Target: Nucleotidyltransferase domain protein, from Acididesulfobacillus acetoxydans

Target sequence: MLAFEAEIADITRQIGERFNPEQVYLFGSCAKGWAHSRSDIDLCIIMPTRDKRVLVRDMLLELNYERDVDIVVYTPEEWSKHSQDPSTFANVIRRTGVKLRG

Starting nanobody, numbered sequentially along the chain: EVQLVESGGGLVQPGGSLRLSCAASGFTFSDYAMAWFRQAPGKEREGVSGIRIRSGSTYYADSVKGRFTISSDNAKNTVYLQMNSLRPEDTAVYYCARSHADSIVGRYADLYDYWGKGTLVTVSS

Structure prediction before any mutation:
């Protein structure tokens, strides 16, 4: 069972509507069921971008959320390459995260 | 543009200490996380320690906990790795790395988008 399901569903809906990413994963304590009252929502966003810093900043400014959100971005090319490699964080997310979109 | 310059490497005996520095420029330091990686000859690059600059939260690889301390001087845009109780197994080139664009840190290299050229640490009797 996902911690904070309603909050996660709502932010995922907003991300889909405003940014249209190819895929979204939940990872971290919320995905593993270890979340506590101050846990962040950790999201991995797969979509094209020329500047991940700008994209993350835009997401954090445009989305409506109450709880702290951490965002990691991979381009589709990076995701295809890294998610298959056991030595990468992308692979950890692919194996242990919860796919929310895509 | 973005530059990460490591210094402080050298030859040291087992049980000795070294302090590595990573001078950063070309970006807003507090917006990022910084990490140290190392690569020994014939081995894969591995994460050693990292720090979220704004919050000061840190992580350490199990092999260095209790011996290494990461810190930052935000006014100087510099990250430090204090390495104590050095062992021959710590021999490696040590690299400074900057996170992509947020505060997440971890041992996985794909979290980082800029890398220094490295500084060699040799621990030998």
């Amino acid at each position: 069972m996902l911690a904070f399901e309603a909050e996660i569903a709502d932010i995922t809906r907003q991300i889909g509507e405003r940014f249209n990413p190819e895929q979204v994963y939940l990872f971290g304590s919320c995905a593993k069921g270890w979340a506590h009252s101050r846990s962040d929502i950790d999201l991995c966003i797969i979509m094209p971008t020329r500047d991940k810093r700008v994209l993350v900043r835009d997401m954090l400014l445009e989305l409506n959320y109450e709880r702290d959100v951490d965002i990691v971005v991979y381009t589709p090319e990076e995701w295809s390459k890294h998610s298959q490699d056991p030595s990468t964080f992308a692979n950890v997310i692919r194996r242990t995260g919860v796919k929310l979109r895509g | 543009e973005v530059q990460l310059v490591e210094s402080g490497g050298g030859l040291v005996q087992p049980g000795g200490s070294l302090r590595l520095s990573c001078a950063a420029s070309g970006f807003t330091f507090s917006d990022y996380a910084m990490a140290w990686f190392r690569q020994a000859p014939g081995k894969e690059r591995e994460g050693v320690s990292g720090i979220r600059i704004r919050s000061g939260s840190t992580y350490y690889a199990d092999s260095v906990k209790g011996r290494f301390t990461i810190s930052s001087d935000n006014a100087k845009n510099t990250v430090y790795l204090q390495m104590n109780s050095l062992r021959p197994e710590d021999t490696a080139v040590y690299y400074c790395a900057r996170s992509h664009a947020d505060s997440i840190v971890g041992r996985y290299a794909d979290l980082y988008d800029y890398w220094g050229k490295g500084t060699l640490v040799t621990v030998s009797s």

All structures and changes in binding described here were computed, and none was measured.

## Candidate 1: Y32L

The starting nanobody served as the first template. Its Y32, in CDR1, lay against the target's helical residue R53 and hydrogen-bonded to it. Y32L scored far below the template, and no reliable complex emerged. Leucine offers neither a hydroxyl nor an aromatic face to an arginine, which may explain the loss.

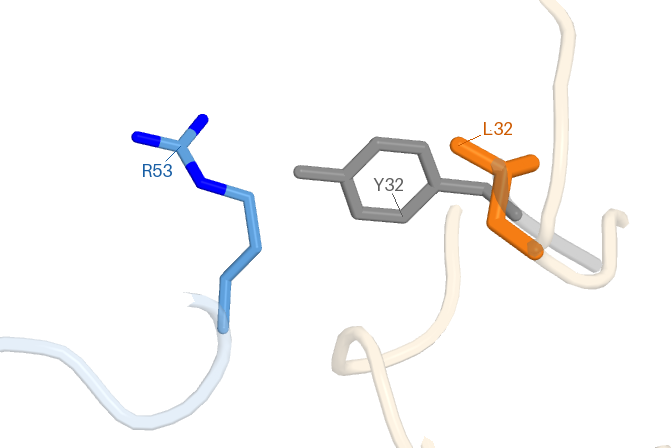
Y32L overlaid on the template's pose beside target R53, with the old side chain in gray, the new one in orange and the target in blue. In every panel, a dashed line is a polar contact in that particular model; the text follows the consensus of the predictions, so the two can differ.

## Candidate 2: Y32F, D102G, D110M

Y32F removed the hydroxyl from the binder's partner for target R53. In CDR3, D102G replaced a residue that only grazed target V56, I71 and V72. D110M replaced an aspartate nestled among target Y74, H82, T88 and F89, hydrogen-bonded to Y74 and to the backbone of F89 and A90.

Predicted affinity fell sharply, and the binder's placement became uncertain. Methionine cannot reproduce the aspartate's hydrogen bonds, though any of the mutations could have contributed.

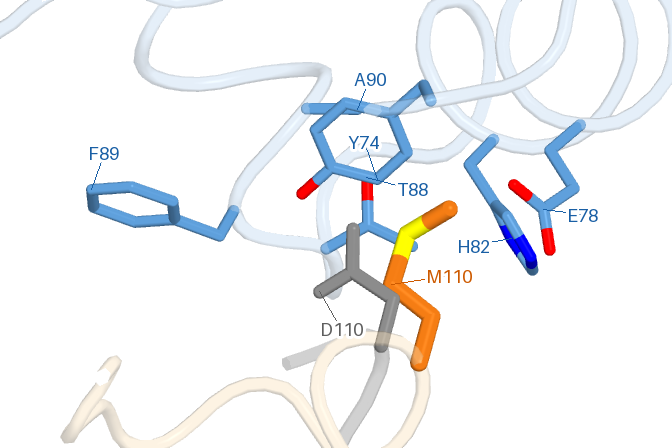
D110M on the template's pose, near target Y74, H82, T88, F89 and A90.

## Candidate 3: S103N

Binder S103, in CDR3, made only glancing contact with D70 on a target strand. Changing it to asparagine was predicted to weaken binding greatly, and the model settled on no dependable pose. So slight an original contact does not explain the size of the effect.

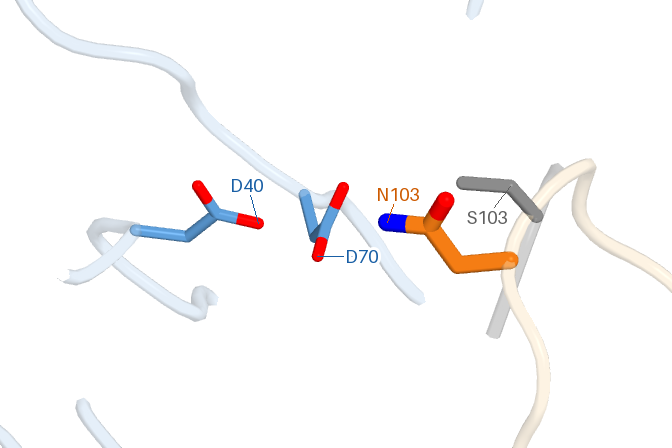
S103N superposed on the template's pose, with target D40 and D70.

## Candidate 4: D110G

This mutation removed the binder side chain that sat between target Y74 and the stretch from T88 to A90. The candidate scored far below the template and could not be placed with confidence. Backbone NH groups near the start of a helix are good partners for a carboxylate, so glycine probably gave up an anchor at target F89 and A90.

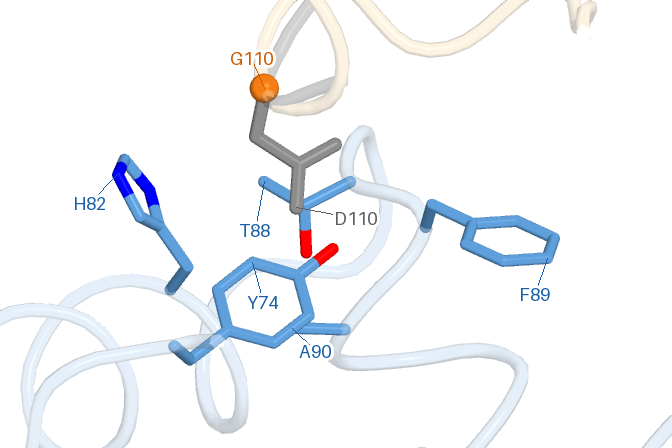
D110G on the template's pose, surrounded by target Y74, H82, T88, F89 and A90.

## Candidate 5: Y108E

Binder Y108, in CDR3, covered target S87, T88, F89 and V92, where a loop runs into a helix. Y108E was expected to reduce affinity severely, and it left the binding mode unresolved. A charged glutamate is probably a poor substitute for a broad ring on this uncharged, partly hydrophobic patch.

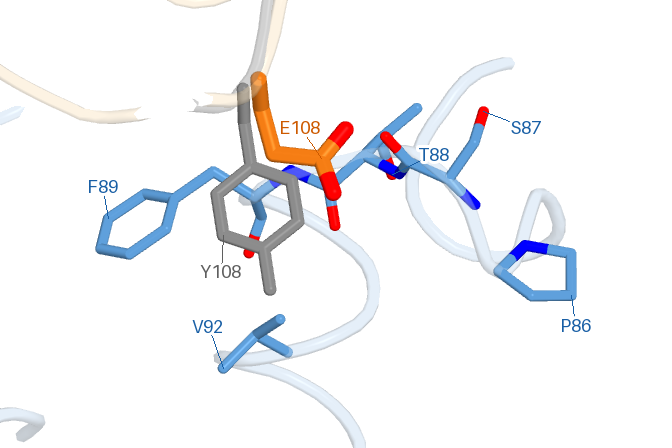
Y108E overlaid on the template's pose, next to target S87, T88, F89 and V92.

## Candidate 6: D102F, Y108L, D110F

These mutations made CDR3 more hydrophobic. Binder D102 had brushed target V56, I71 and V72, Y108 had covered the patch around target F89, and D110 had bonded to target Y74 and the nearby backbone.

Predicted affinity dropped steeply, with no credible pose. The added nonpolar surface apparently did not make up for the lost polar anchor, but the individual effects could not be separated.

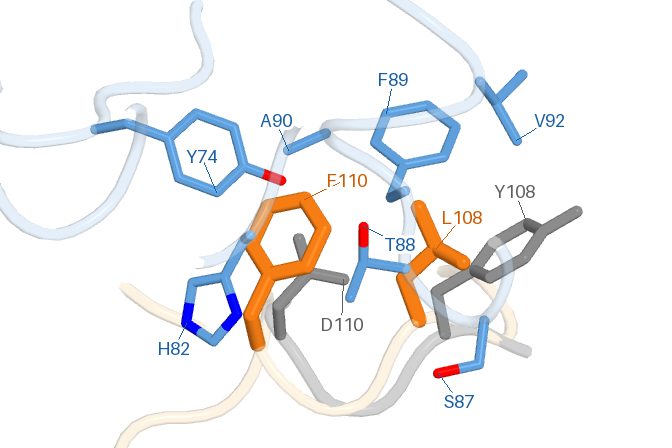
D110F and Y108L on the template's pose, with target Y74, H82, F89 and V92 among their neighbors.

## Candidate 7: R52P, S103N, D110E

R52P, in CDR2, removed the binder's salt bridge to target D70. S103N altered a marginal contact with the same aspartate, and D110E lengthened the acid bonded to target Y74, F89 and A90.

The combination scored far below the template and gave no trustworthy complex. S103N had already done comparable harm alone, so this said little about the proline or the longer acid.

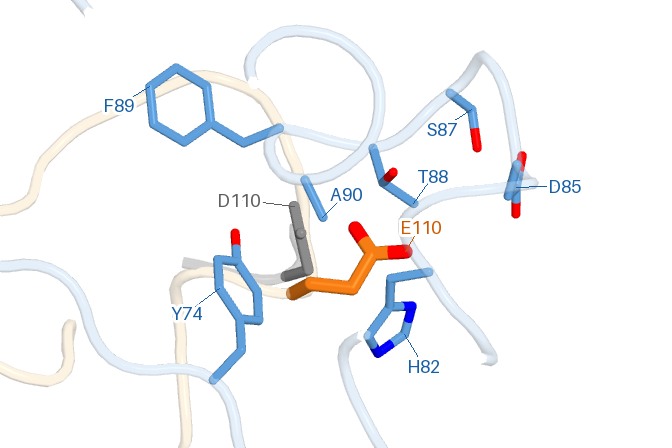
D110E superposed on the template's pose, near target Y74, H82, F89 and A90.

## Candidate 8: L111F

Binder L111, in CDR3, rested against target F89. Phenylalanine here was predicted to weaken binding, though less drastically than the preceding mutations. The pose was again uncertain. A larger, stiffer ring may fit poorly in the space that leucine occupied.

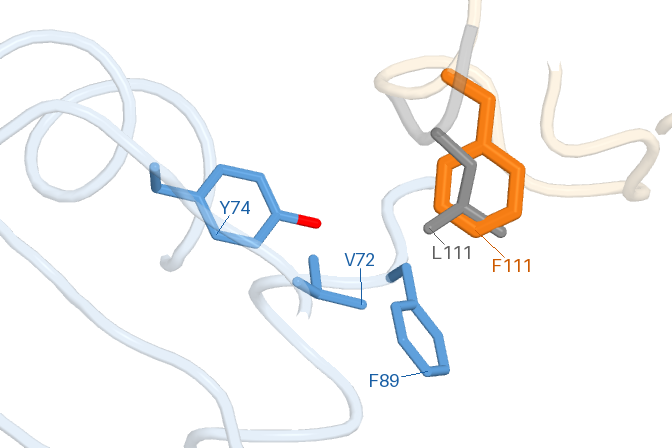
L111F with target V72, Y74 and F89.

## Candidate 9: Y32Q, Y108Q, D110S

Neutral polar residues replaced binder Y32, the partner of target R53, along with Y108 and D110, which engaged the region around target F89. Predicted affinity fell a long way, and no convincing arrangement of the chains was found. Glutamine and serine can form hydrogen bonds, but probably could not stand in for the rings and the carboxylate all at once.

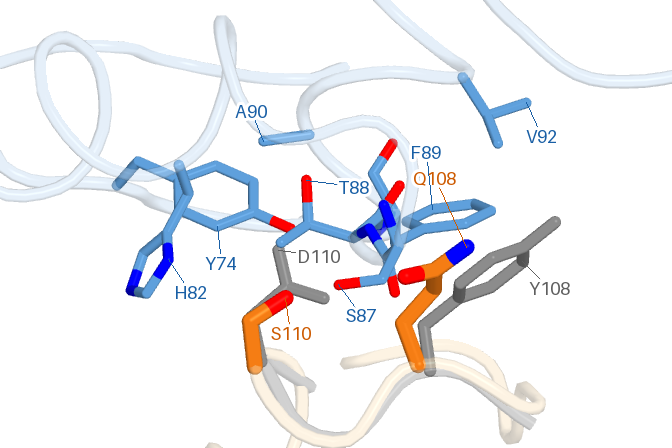
D110S and Y108Q on the template's pose, beside target Y74, H82 and the stretch from S87 to V92.

## Candidate 10: Y32E, A101W, I104M

Binder Y32 and the CDR3 residue A101 both touched target R53, while I104, also in CDR3, lay against target F27, V72 and F89. Together, Y32E, A101W and I104M scored far above the template and became the new template.

The pose shifted. E32 formed a salt bridge with target R53. W101 settled against target F27, D70, V72 and F89 and hydrogen-bonded to D70, while M104 kept only the F89 contact. Binder H100 gained contact with target R53 and a hydrogen bond to the backbone of V73. The salt bridge from binder R52 to target D70 was lost, and binder R98 came close to the like-charged target R53.

Tryptophan plausibly suited this site because it can cover a hydrophobic patch while donating a hydrogen bond at its acidic edge. This candidate alone could not divide the credit among the mutations.

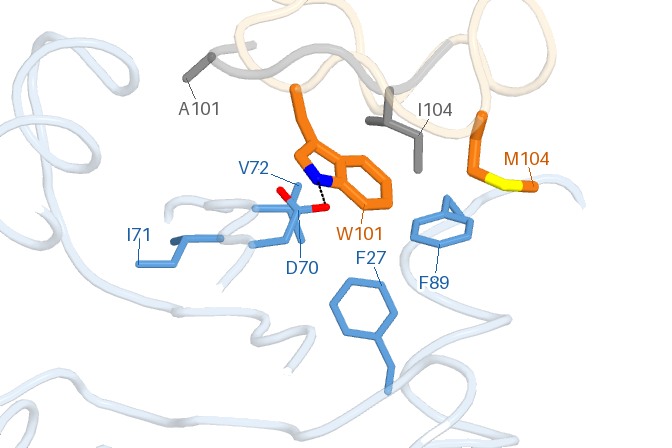
A101W and I104M, with the old binder laid onto the new pose, near target F27, D70, I71, V72 and F89.

## Candidate 11: D110N

In the new template, binder D110 still hydrogen-bonded to target Y74 and the backbone of F89 and A90. Its amide counterpart was expected to reduce affinity greatly, and the complex lost its well-defined pose. Asparagine is nearly the same size but is neutral and swaps an acceptor oxygen for a donor, which suggested that the carboxylate itself mattered.

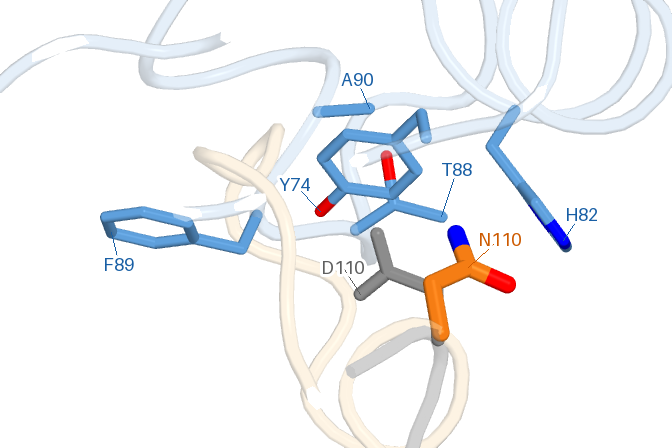
D110N overlaid on the template's pose, among target Y74, H82, T88, F89 and A90.

## Candidate 12: D113P

Binder D113, near the end of CDR3, leaned on target K52. With proline there, the design scored far below the template.

P113 had no consistent target contact, and the pose moved. Binder E32 lost its salt bridge with target R53 and H100 lost contact with target K52, although binder R98 also moved away from R53. Proline may have distorted the base of the loop, besides removing an acid from a basic neighborhood.

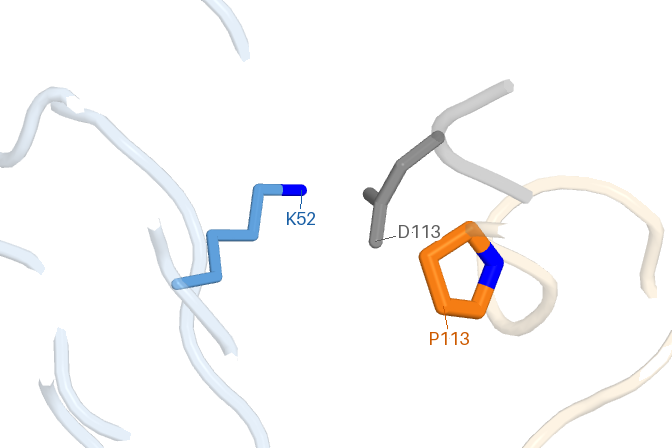
D113P beside target K52.

## Candidate 13: H100Q, Y108D, L111V

In CDR3, H100 touched target K52, R53, V72 and V73 and bonded to the V73 backbone. Y108 covered target T88, F89 and V92, and L111 also met F89. Replacing them with glutamine, aspartate and valine was predicted to weaken binding severely, and no pose was reliable. Reduced nonpolar cover over target F89 was a plausible cause, as was loss of the histidine ring.

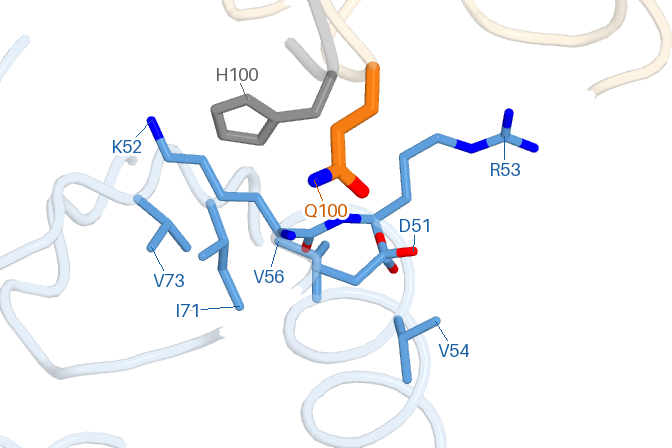
H100Q on the template's pose, near target K52, R53, V56 and V73.

## Candidate 14: E32Y, W101A, D113A

E32Y and W101A restored the starting residues, removing the salt bridge to target R53 and the ring over target F27, V72 and F89. D113A shortened the binder's contact with target K52. Predicted affinity fell markedly.

The binder adopted a different pose. Y32 and A113 had no persistent partners, and A101 lay against target S87, with a hydrogen bond between their backbones. The retained M104 was apparently not enough to hold the template's arrangement.

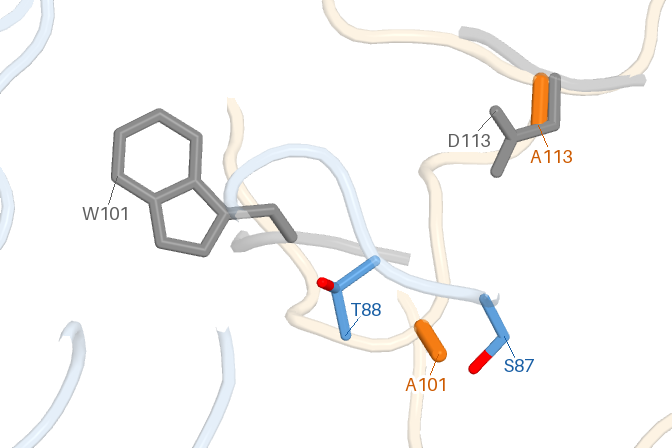
W101A and D113A, with the old binder laid onto the new pose and target S87 and T88 drawn.

## Candidate 15: Y108G

Y108G stripped away the binder ring lying on target T88, F89 and V92, and it scored below the template. G108 made no lasting contact with the target. Binder S103 gained a hydrogen bond to target D70, but this apparently did not compensate. As with glutamate earlier, the likely cost was the tyrosine's broad contact surface.

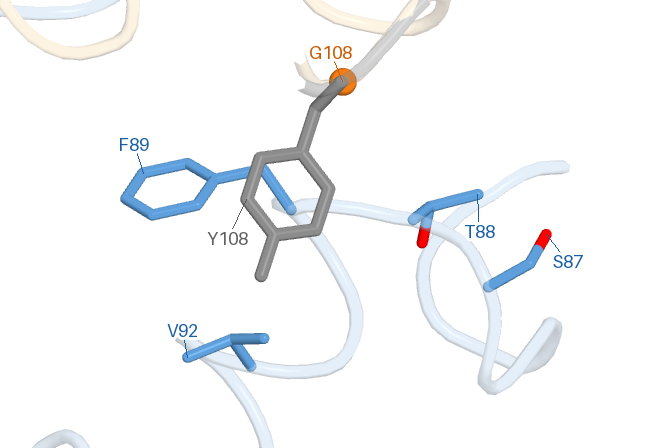
Y108G next to target S87, T88, F89 and V92.

## Candidate 16: S103N

S103N was tried again, now on the template containing E32, W101 and M104, where the serine still only skimmed target D70. This time predicted affinity rose, and the candidate became the template.

N103 was likewise only in faint contact with D70, so the contacts did not explain the gain. Since the same mutation had been very damaging in candidate 3, its effect seemed to depend on the surrounding residues or the shifted pose.

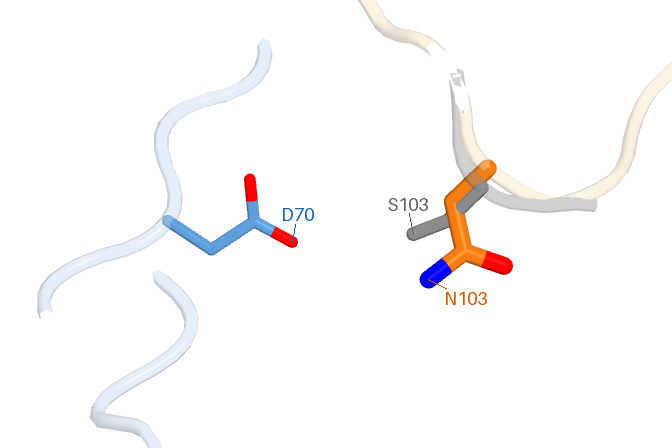
S103N beside target D70.

## Candidate 17: T28S, R98L, L111N

Binder T28, in CDR1, just reached target R53. R98, in CDR3, held a positive charge near that same arginine, and L111 lay on target F89. The three mutations together were expected to reduce affinity substantially, and the docking became ambiguous.

Any relief of charge repulsion was apparently outweighed. Asparagine is a poor match for a phenyl ring, and R98 may have helped support the loop, but neither change was tested alone.

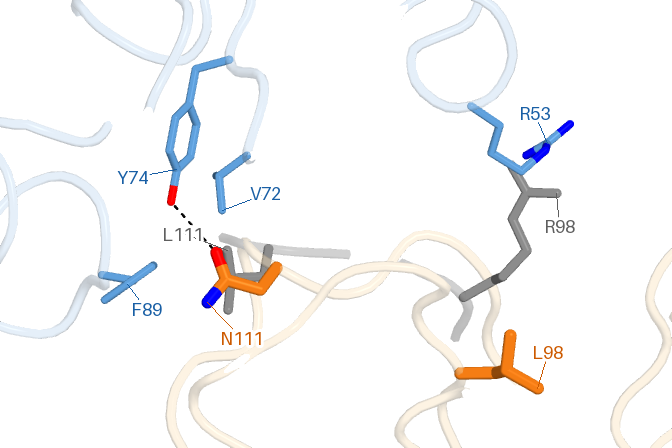
L111N and R98L with target R53, V72, Y74 and F89.

## Candidate 18: W101A

This mutation alone removed the binder's indole from target F27, V72 and F89, along with its hydrogen bond to D70. The candidate scored below the template.

A101 only brushed target I71 and V72, and the pose shifted. Binder M104 left target F89, and binder S30 lost a hydrogen bond to target R53. New contacts, from binder Y59 to target W34 and A35 and from binder R98 to target R53, did not make up the difference. This supported a contribution from the tryptophan itself, probably through filling the hydrophobic patch and steadying the pose.

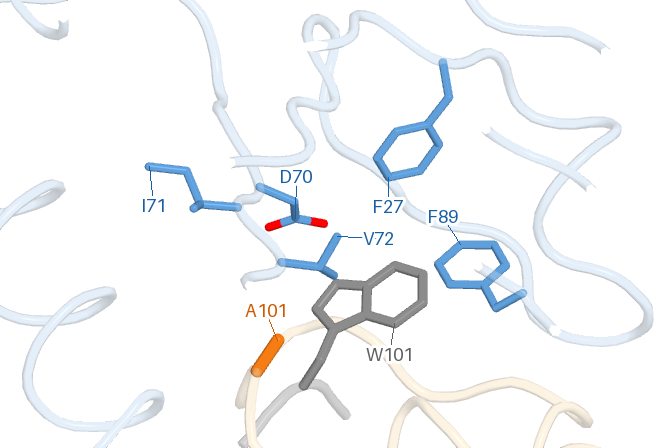
W101A near target F27, D70, I71, V72 and F89.

## Candidate 19: H100R

Binder H100 sat against target K52, R53 and V73, hydrogen-bonded to the V73 backbone. Arginine in its place was predicted to weaken binding greatly, and the model offered no secure pose. A long, positively charged side chain was probably repelled by the target's lysine and arginine, and may have been unable to keep the backbone bond.

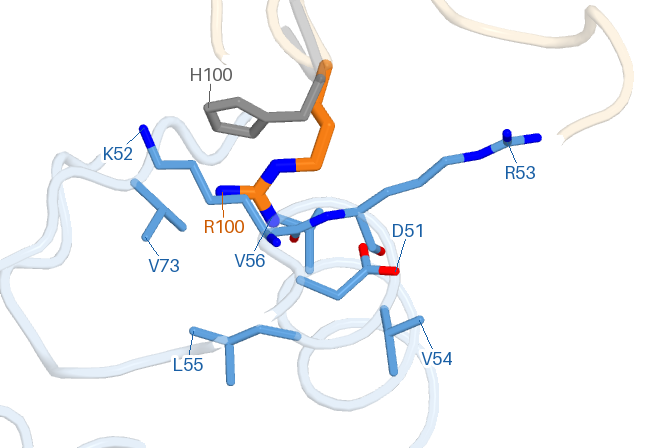
H100R overlaid on the template's pose, near target K52, R53, V56 and V73.

## Final design and what the predictions favor

The best design was candidate 16, carrying Y32E, A101W, S103N and I104M. It scored far above the starting nanobody, and its interface was predicted with confidence.

Final sequence: EVQLVESGGGLVQPGGSLRLSCAASGFTFSDEAMAWFRQAPGKEREGVSGIRIRSGSTYYADSVKGRFTISSDNAKNTVYLQMNSLRPEDTAVYYCARSHWDNMVGRYADLYDYWGKGTLVTVSS

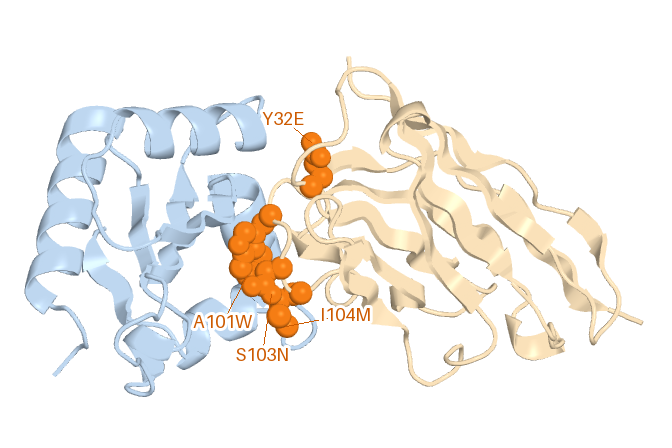
The final complex, with the target in pale blue, the binder in pale orange and the side chains that differ from the start as orange spheres.

The predictions favor a CDR3 that surrounds target F89 with aromatic and nonpolar side chains. At binder position 101 they prefer tryptophan, which spans target F27, V72 and F89 and bonds to D70. They favor tyrosine at 108, over target T88, F89 and V92, and leucine at 111. Methionine at 104 also meets F89, although its own benefit was never isolated.

Among the polar contacts, the clearest preference is for aspartate at binder position 110, bonded to target Y74 and the backbone of F89 and A90. Every design that replaced it scored far lower, even with asparagine as the only change. Near the basic target pair K52 and R53, the predictions favor histidine at 100, which also bonds to the target's V73 backbone. In CDR1, the best design meets R53 with a hydrogen bond from S30 and a salt bridge from E32, a glutamate introduced only in combination. Asparagine at 103 is favored only in the later background.

The predictions argue against leucine at binder position 32, arginine at 100, alanine in place of W101, glutamate or glycine at 108, phenylalanine at 111, proline at 113, and any loss of the carboxylate at 110.